The starting design is a 76-residue helical minibinder that sits against a SnoaL-like domain-containing protein from Actinomycetes, mainly through its third and fourth helices. Nothing here is measured; every structure and every effect is predicted.

Target: MTETTTRSETPAGHRLGQYVRFWNAPTEQEQLELAAAAFADGVEYRAEIGILSGTQALMDFRNQFVAHLGGAALRLRERPRVHHDRARLRWQILTEDGDGAPFATGTDVLHLDEDGRITSVTAFLDQAPEGFEPAAHH

Starting design: MSFDEKEVLDKAEKRYVEFAKENNIDPDEVKRLFRFMKKNVDSNERVKKFVKYLKTAKSDREIQTSLLPMQYLFGQ

Folding the sequences together gives this model.
């Protein structure tokens, strides 16, 4: 039997996939390609501690984070919620030395332009790493 | 915390706080992150790694892009 499948993806749904893949992309070339596809020019990443602007800043942040954490992957914790020009992503960060428990969890709210490109991300840290700090390791 | 680690963290804190003031970043949040690092450098491997990173002078771009990892790693 020949299976003919046509999957209808909204521009927003496609962009959300590119967004997650951007954070997980290991090479500069992949990061640049995904960023060009997913982000509007001048995209802002608005975290509680400050605002990053532009693709290079996001790449630098992503790469510094992974380097200092010793490897990490971003995974969605649930299906994204999208309405009009907003999307909400609930994510978790998994580390290579973890046993599947998240290192941290958070929520991103994305603003989308008319073409479905991401113009800004408002990021909230929902659960910081608890109990990771060893009290008396020698 | 060793004297050298304290000196590194104190110097970096001044620079990061000044950057925060110049760039619409809450300097009290930056101070809070450095307070965490000073308290935990002896027992937290990621803090030790950041102290090593902070031993060299940082450009404005390096400060800007390292603040978010600091928040994610140390923001409690």
């Amino acid at each position: 039997m020949t299976e003919t499948t046509t999957r209808s993806e909204t521009p927003a749904g496609h962009r959300l996939g590119q967004y997650v893949r951007f954070w997980n992309a290991p090479t500069e070339q992949e990061q640049l390609e995904l960023a060009a596809a997913a982000f509007a020019d001048g995209v802002e990443y608005r975290a509680e501690i400050g605002i990053l602007s532009g693709t290079q800043a996001l790449m630098d942040f992503r790469n510094q984070f992974v380097a200092h954490l010793g490897g990490a992957a971003l995974r969605l914790r649930e299906r994204p919620r999208v309405h009009h020009d907003r999307a909400r992503l609930r994510w978790q960060i998994l580390t290579e030395d973890g046993d599947g428990a998240p290192f941290a969890t958070g929520t991103d709210v994305l603003h989308l332009d008319e073409d479905g490109r991401i113009t800004s991300v408002t990021a909230f840290l929902d659960q910081a790493p608890e109990g990771f700090e060893p009290a008396a390791h020698h | 915390m060793s004297f050298d680690e304290k000196e590194v963290l104190d110097k970096a804190e001044k620079r990061y706080v000044e950057f925060a003031k110049e760039n619409n970043i809450d300097p009290d949040e930056v101070k809070r992150l450095f307070r965490f690092m000073k308290k935990n450098v002896d027992s937290n491997e990621r803090v030790k790694k950041f102290v090593k990173y902070l031993k060299t002078a940082k450009s404005d771009r390096e400060i800007q892009t390292s603040l978010l990892p600091m928040q994610y790693l140390f923001g409690q």

On binder helix 4, L68, P69, Y72 and L73 meet a largely hydrophobic target surface that includes Y45, L52, F61, F65 and W91. Helix 3 lies against target H68 and L69, while binder I25 and L33 rest on the target loop at I49. Each mutant makes one swap in the best design so far.

The swap L68F changes a helix 4 leucine that touches target Y45, A47, I49, L52 and F61. Does this mutant retain, exceed or fall short of the predicted binding of the starting design?

Prediction: It exceeds it, and L68F is carried forward. The phenylalanine keeps the leucine's partners and adds target G50 and I51, while binder D26 gains a backbone hydrogen bond with target I49. The larger ring probably fills this hydrophobic site more fully.

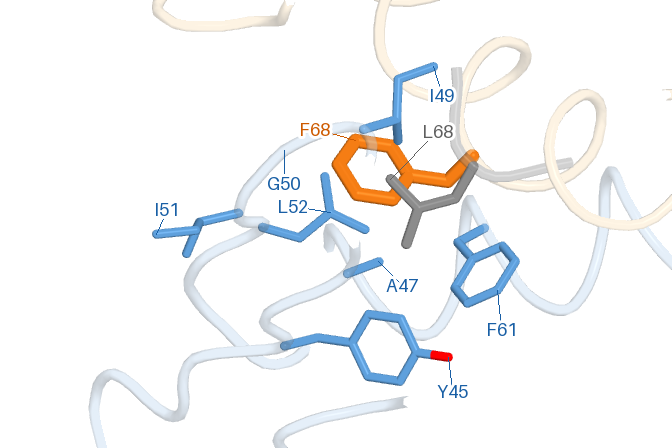
L68F among target Y45, I49, L52 and F61, with the old side chain gray, the new one orange and target residues blue. The close-ups each come from a single predicted structure, whose polar contacts are dashed; the text counts only contacts that most of the models share.

Binder Y72, on helix 4, hydrogen-bonds to target Y45 and lies against F61, F65, W91 and L125. Does Y72H strengthen the modelled binding?

Prediction: No, binding gets weaker, and tyrosine stays. The histidine keeps only target F65. Elsewhere, binder S66 gains a hydrogen bond to target Q64, and binder D26 loses its bond to target I49. A smaller, more polar ring seems a poor match for these hydrophobic neighbors.

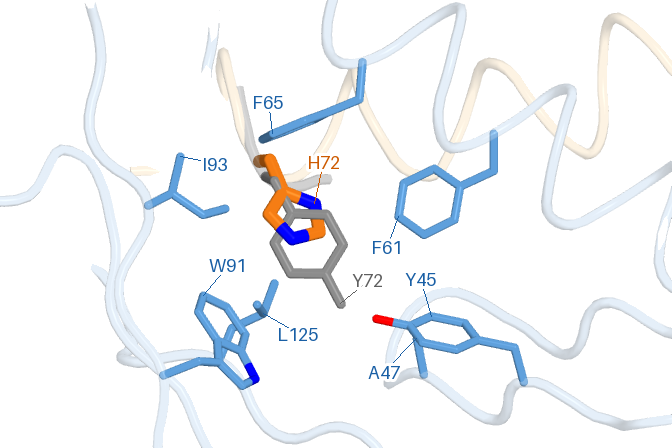
Y72H with target Y45, F61, F65, W91 and L125.

Binder Q64, on helix 4, rests against target L52. True or false: is the Q64L mutant expected to bind less tightly than the best design so far?

Prediction: False; binding is roughly equal, and the swap is not kept. Leucine touches the same target residue, and binder E29 picks up a contact with target I49. A more hydrophobic side chain apparently adds little when it reaches no new partner.

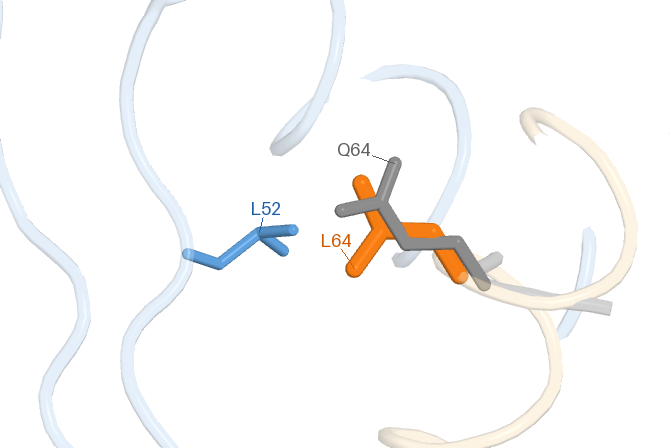
Q64L beside target L52.

The swap R61K changes a helix 4 arginine that forms a salt bridge with target D60. Does the mutant retain, exceed or fall short of the computed binding of the best design so far?

Prediction: It falls short, so arginine stays. Lysine still pairs with target D60, which leaves the drop without a local explanation. Farther off, binder F36 gains a contact with target F132, and binder R46 loses a salt bridge with target D97, a loss that may contribute.

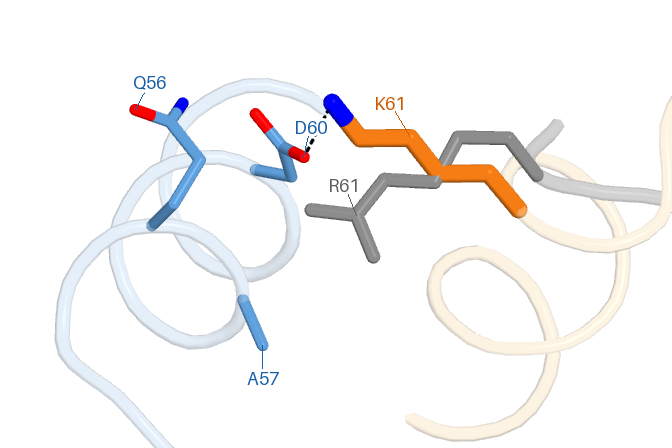
R61K with target Q56, A57 and D60.

On helix 3, binder Y53 hydrogen-bonds to target Q64 and leans on H68. Is Y53L expected to strengthen binding?

Prediction: No, binding stays about the same, and tyrosine remains. Leucine loses the hydrogen bond and only grazes target H68. Binder N24 and E29 gain contacts with target I51 and I49 respectively, while binder L73 loses target F103, so gains and losses may balance.

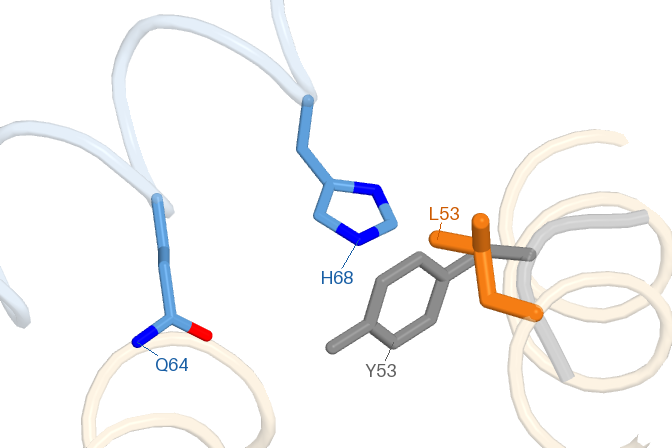
Y53L with target Q64 and H68.

The swap Y53F keeps the ring that meets target H68 and removes the hydroxyl, the likely partner of target Q64. True or false: does this mutant bind less tightly in the model than the best design so far?

Prediction: False; binding is roughly equal, and the swap is set aside. Phenylalanine touches target Q64 and H68 without a hydrogen bond. Together with Y53L, this suggests that the bond contributes little.

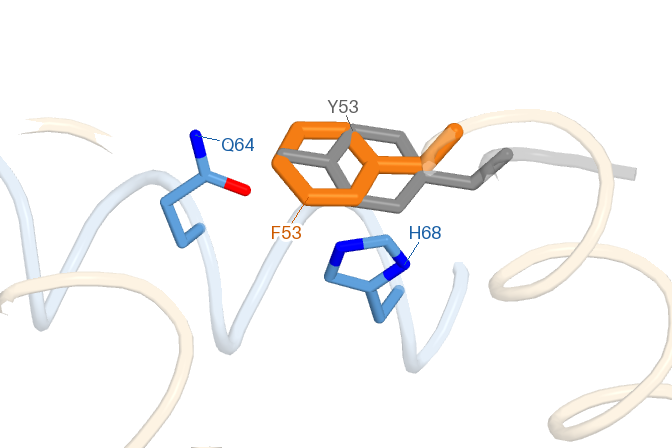
Y53F with target Q64 and H68.

Binder T65, on helix 4, touches target D60 in the best design so far. Does the T65I mutant retain, exceed or fall short of that design's predicted binding?

Prediction: It exceeds it, and T65I joins L68F. Isoleucine reaches target L52, A57 and F61 as well as D60. Binder Q64 gains a hydrogen bond to the backbone of target I51, while binder D26 loses its bond to target I49. Isoleucine branches like threonine but is larger and nonpolar, so it probably extends the hydrophobic patch around binder F68.

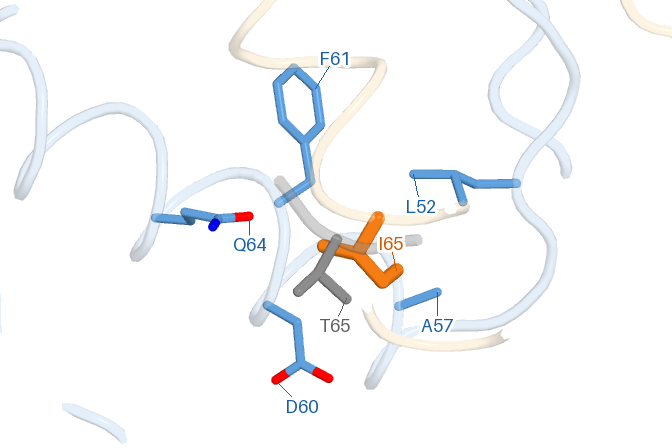
T65I with target L52, A57, D60, F61 and Q64.

Binder Q71, on helix 4, lies against target I49. Does Q71E strengthen the computed binding?

Prediction: No, binding gets much weaker, and glutamine stays. The mutant cannot be placed reliably on the target, so its contacts are unknown. One possibility is that the new negative charge is repelled by nearby target E48 or is costly to bury.

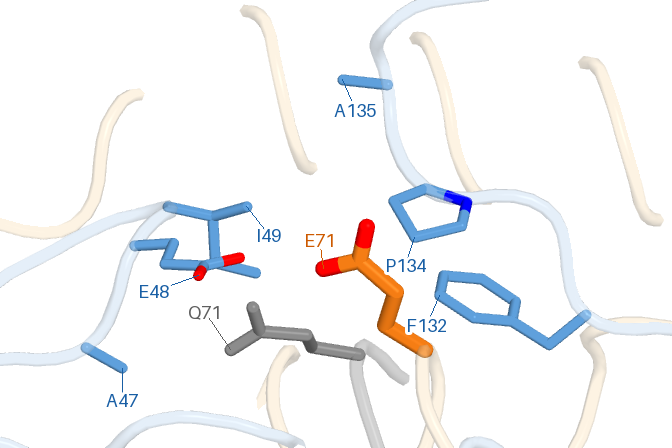
Q71E with target A47, E48, I49 and F132.

Binder D26 sits in a loop and now has no consistent contact with the target. True or false: is the D26N mutant predicted to bind less tightly than the best design so far?

Prediction: True, it binds far less tightly, and the swap is dropped. Asparagine just brushes target I49, and binder Q64 loses its hydrogen bond to target I51. These small shifts do not readily explain so large a fall.

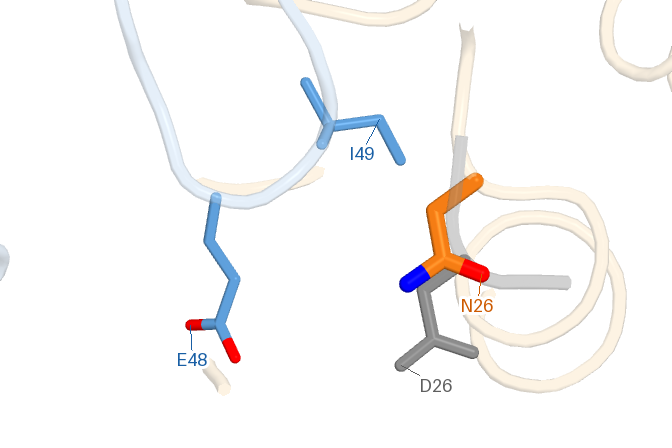
D26N with target E48 and I49.

The swap R35A shortens a helix 2 arginine that has no regular partner on the target. Does the mutant retain, exceed or fall short of the modelled binding of the best design so far?

Prediction: It falls far short, so arginine stays. Alanine has no regular partner either, and the contacts leave the result unexplained. The arginine might matter through the binder's own fold or overall charge.

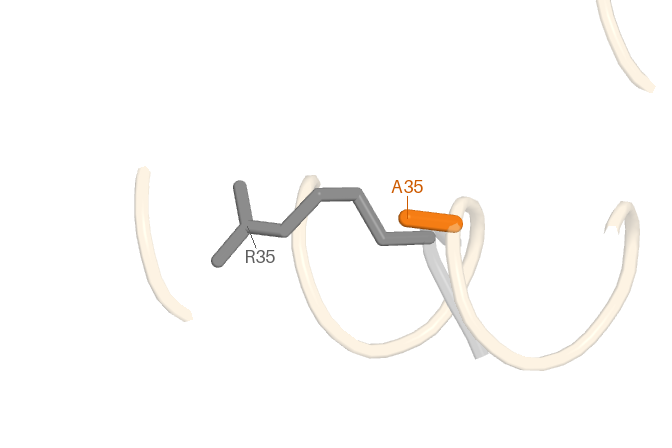
R35A, with no target residue near enough to be drawn.

Binder E29, on helix 2, only skims target I49. Is E29L predicted to strengthen binding?

Prediction: Yes, it strengthens binding, and E29L is carried forward. Leucine settles against target E48 and I49. Binder I25 and Q76 gain contacts with target G50 and F132 respectively, and binder R46 hydrogen-bonds to the backbone of target L69. The swap plausibly covers the target's hydrophobic I49 while removing a like charge near its E48.

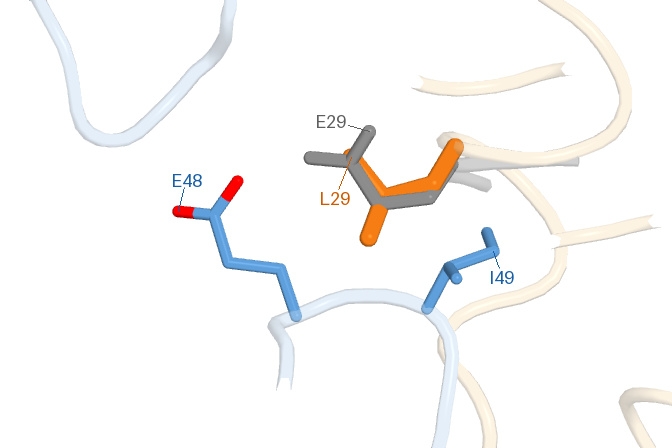
E29L with target E48 and I49.

Binder P69, within helix 4, contacts target F61, Q64 and F65. True or false: is the P69V mutant expected to bind less tightly than the best design so far?

Prediction: False; it binds more tightly, and P69V is kept. Valine holds target Q64 and F65 and trades F61 for H68. Binder R61 gains a contact with target A57, while binder Y53 loses its packing against target Q64. Valine may fit this surface better, and it restores the backbone NH that proline lacks, which could steady the helix.

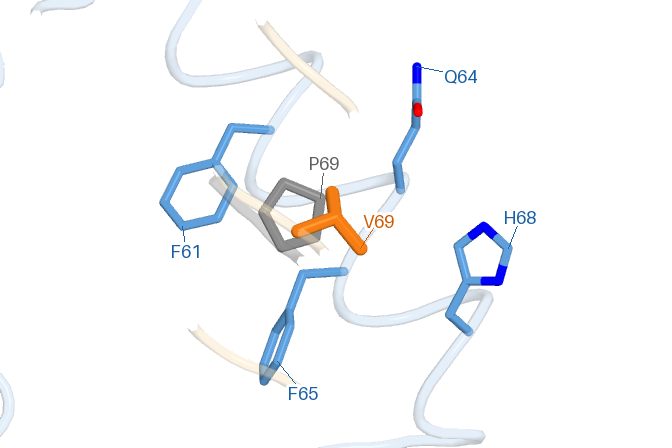
P69V with target F61, Q64, F65 and H68.

The swap Y72M replaces the helix 4 tyrosine that hydrogen-bonds to target Y45 and touches F61, F65, W91 and L125. Does the mutant retain, exceed or fall short of the predicted binding of the best design so far?

Prediction: It retains it, and tyrosine remains. Methionine gives up target Y45 and L125, keeps F61, F65 and W91, and adds I93. Set beside Y72H, this suggests that filling the hydrophobic site matters more than having a ring or a hydrogen bond.

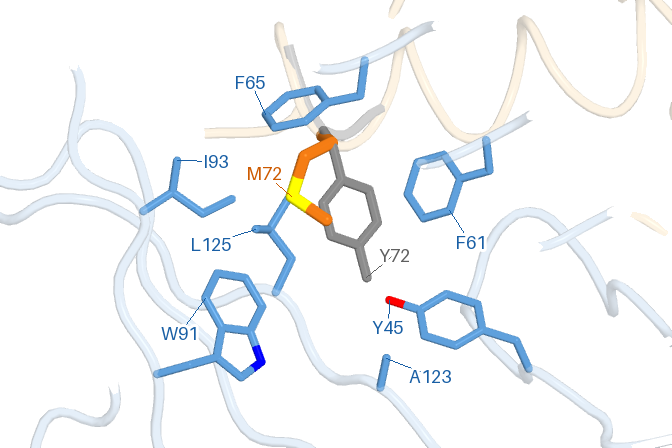
Y72M with target Y45, F61, F65, W91, I93 and L125.

Binder V30, on helix 2, makes only glancing contact with target I49. Does V30W strengthen the modelled binding?

Prediction: No, binding gets much weaker, and valine stays. Tryptophan does lie against target I49, but binder I25 loses target I49 and G50, and binder R46 loses its salt bridge with target D97. The bulky ring probably crowds out existing packing and shifts the binder.

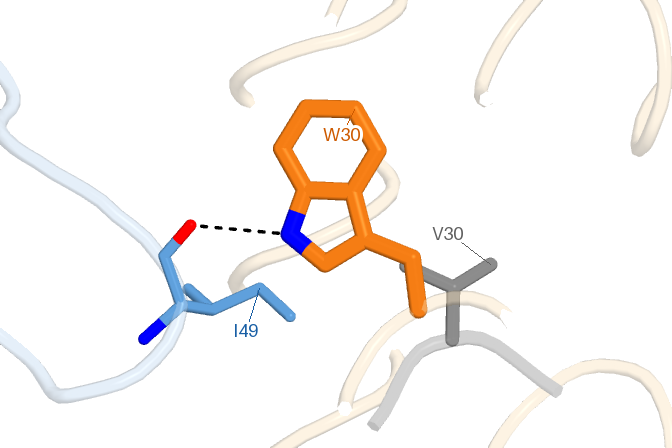
V30W beside target I49.

The loop swap D26N returns in a design that now carries E29L and P69V, where the aspartate still has no lasting target contact. True or false: is this mutant computed to bind less tightly than the best design so far?

Prediction: False; binding is roughly equal, and aspartate remains. Asparagine makes no lasting contact either. The contrast with its earlier large loss may reflect the changed surroundings or uncertainty in the predictions.

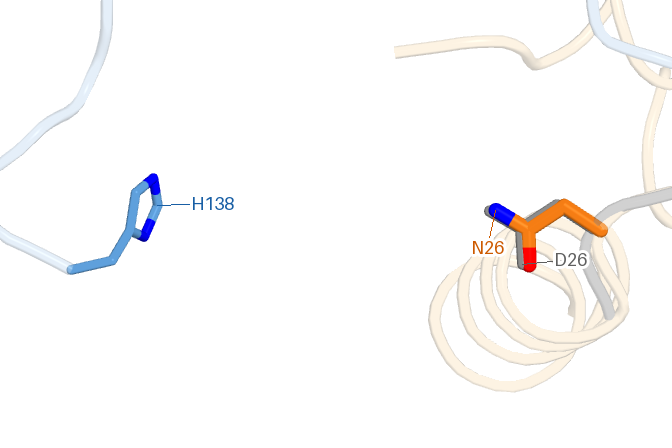
D26N with target H138.

Binder F68, on helix 4, touches target Y45, A47, I49, G50, I51, L52 and F61. Does the F68W mutant retain, exceed or fall short of the expected binding of the best design so far?

Prediction: It retains it, and phenylalanine stays. Tryptophan trades target I51 for target R46. The binder's own R46 gains a contact with target F103, while binder Q71 loses a hydrogen bond to target E48. The site seems to accept a larger ring without rewarding it.

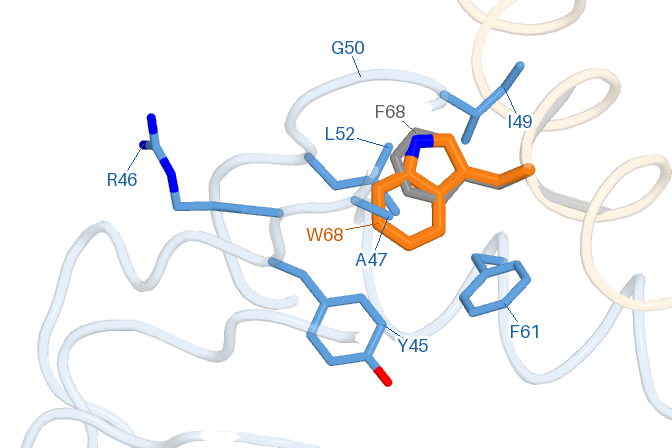
F68W with target Y45, R46, A47, I49, L52 and F61.

The best design overall carries E29L, T65I, L68F and P69V. It is predicted to bind far better than the starting design, and its interface is modelled with confidence.

Final design: MSFDEKEVLDKAEKRYVEFAKENNIDPDLVKRLFRFMKKNVDSNERVKKFVKYLKTAKSDREIQISLFVMQYLFGQ

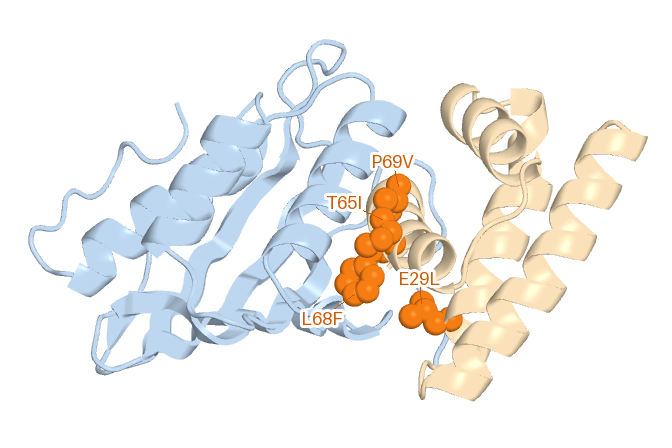
The final complex, with the target pale blue, the binder pale orange and the side chains that differ from the start as orange spheres.

What does this target want from a binder?

The predictions favor a hydrophobic face on helix 4: isoleucine at 65 against target L52 and F61, an aromatic ring at 68 between the target's I49 loop and F61, valine over proline at 69, and tyrosine or methionine at 72 against target F65 and W91. On helix 2, they favor leucine over glutamate at 29, beside target E48 and I49. Around this core, they prefer arginine to lysine at 61, facing target D60, and neutral glutamine at 71, which hydrogen-bonds to target E48. Binder positions 53 and 64 tolerate the nonpolar swaps tried.

The predictions disfavor histidine at 72, glutamate at 71 and the bulk of tryptophan at 30. They also favor leaving binder R35 and, less certainly, D26 alone, since a residue with no consistent target contact can still be costly to change.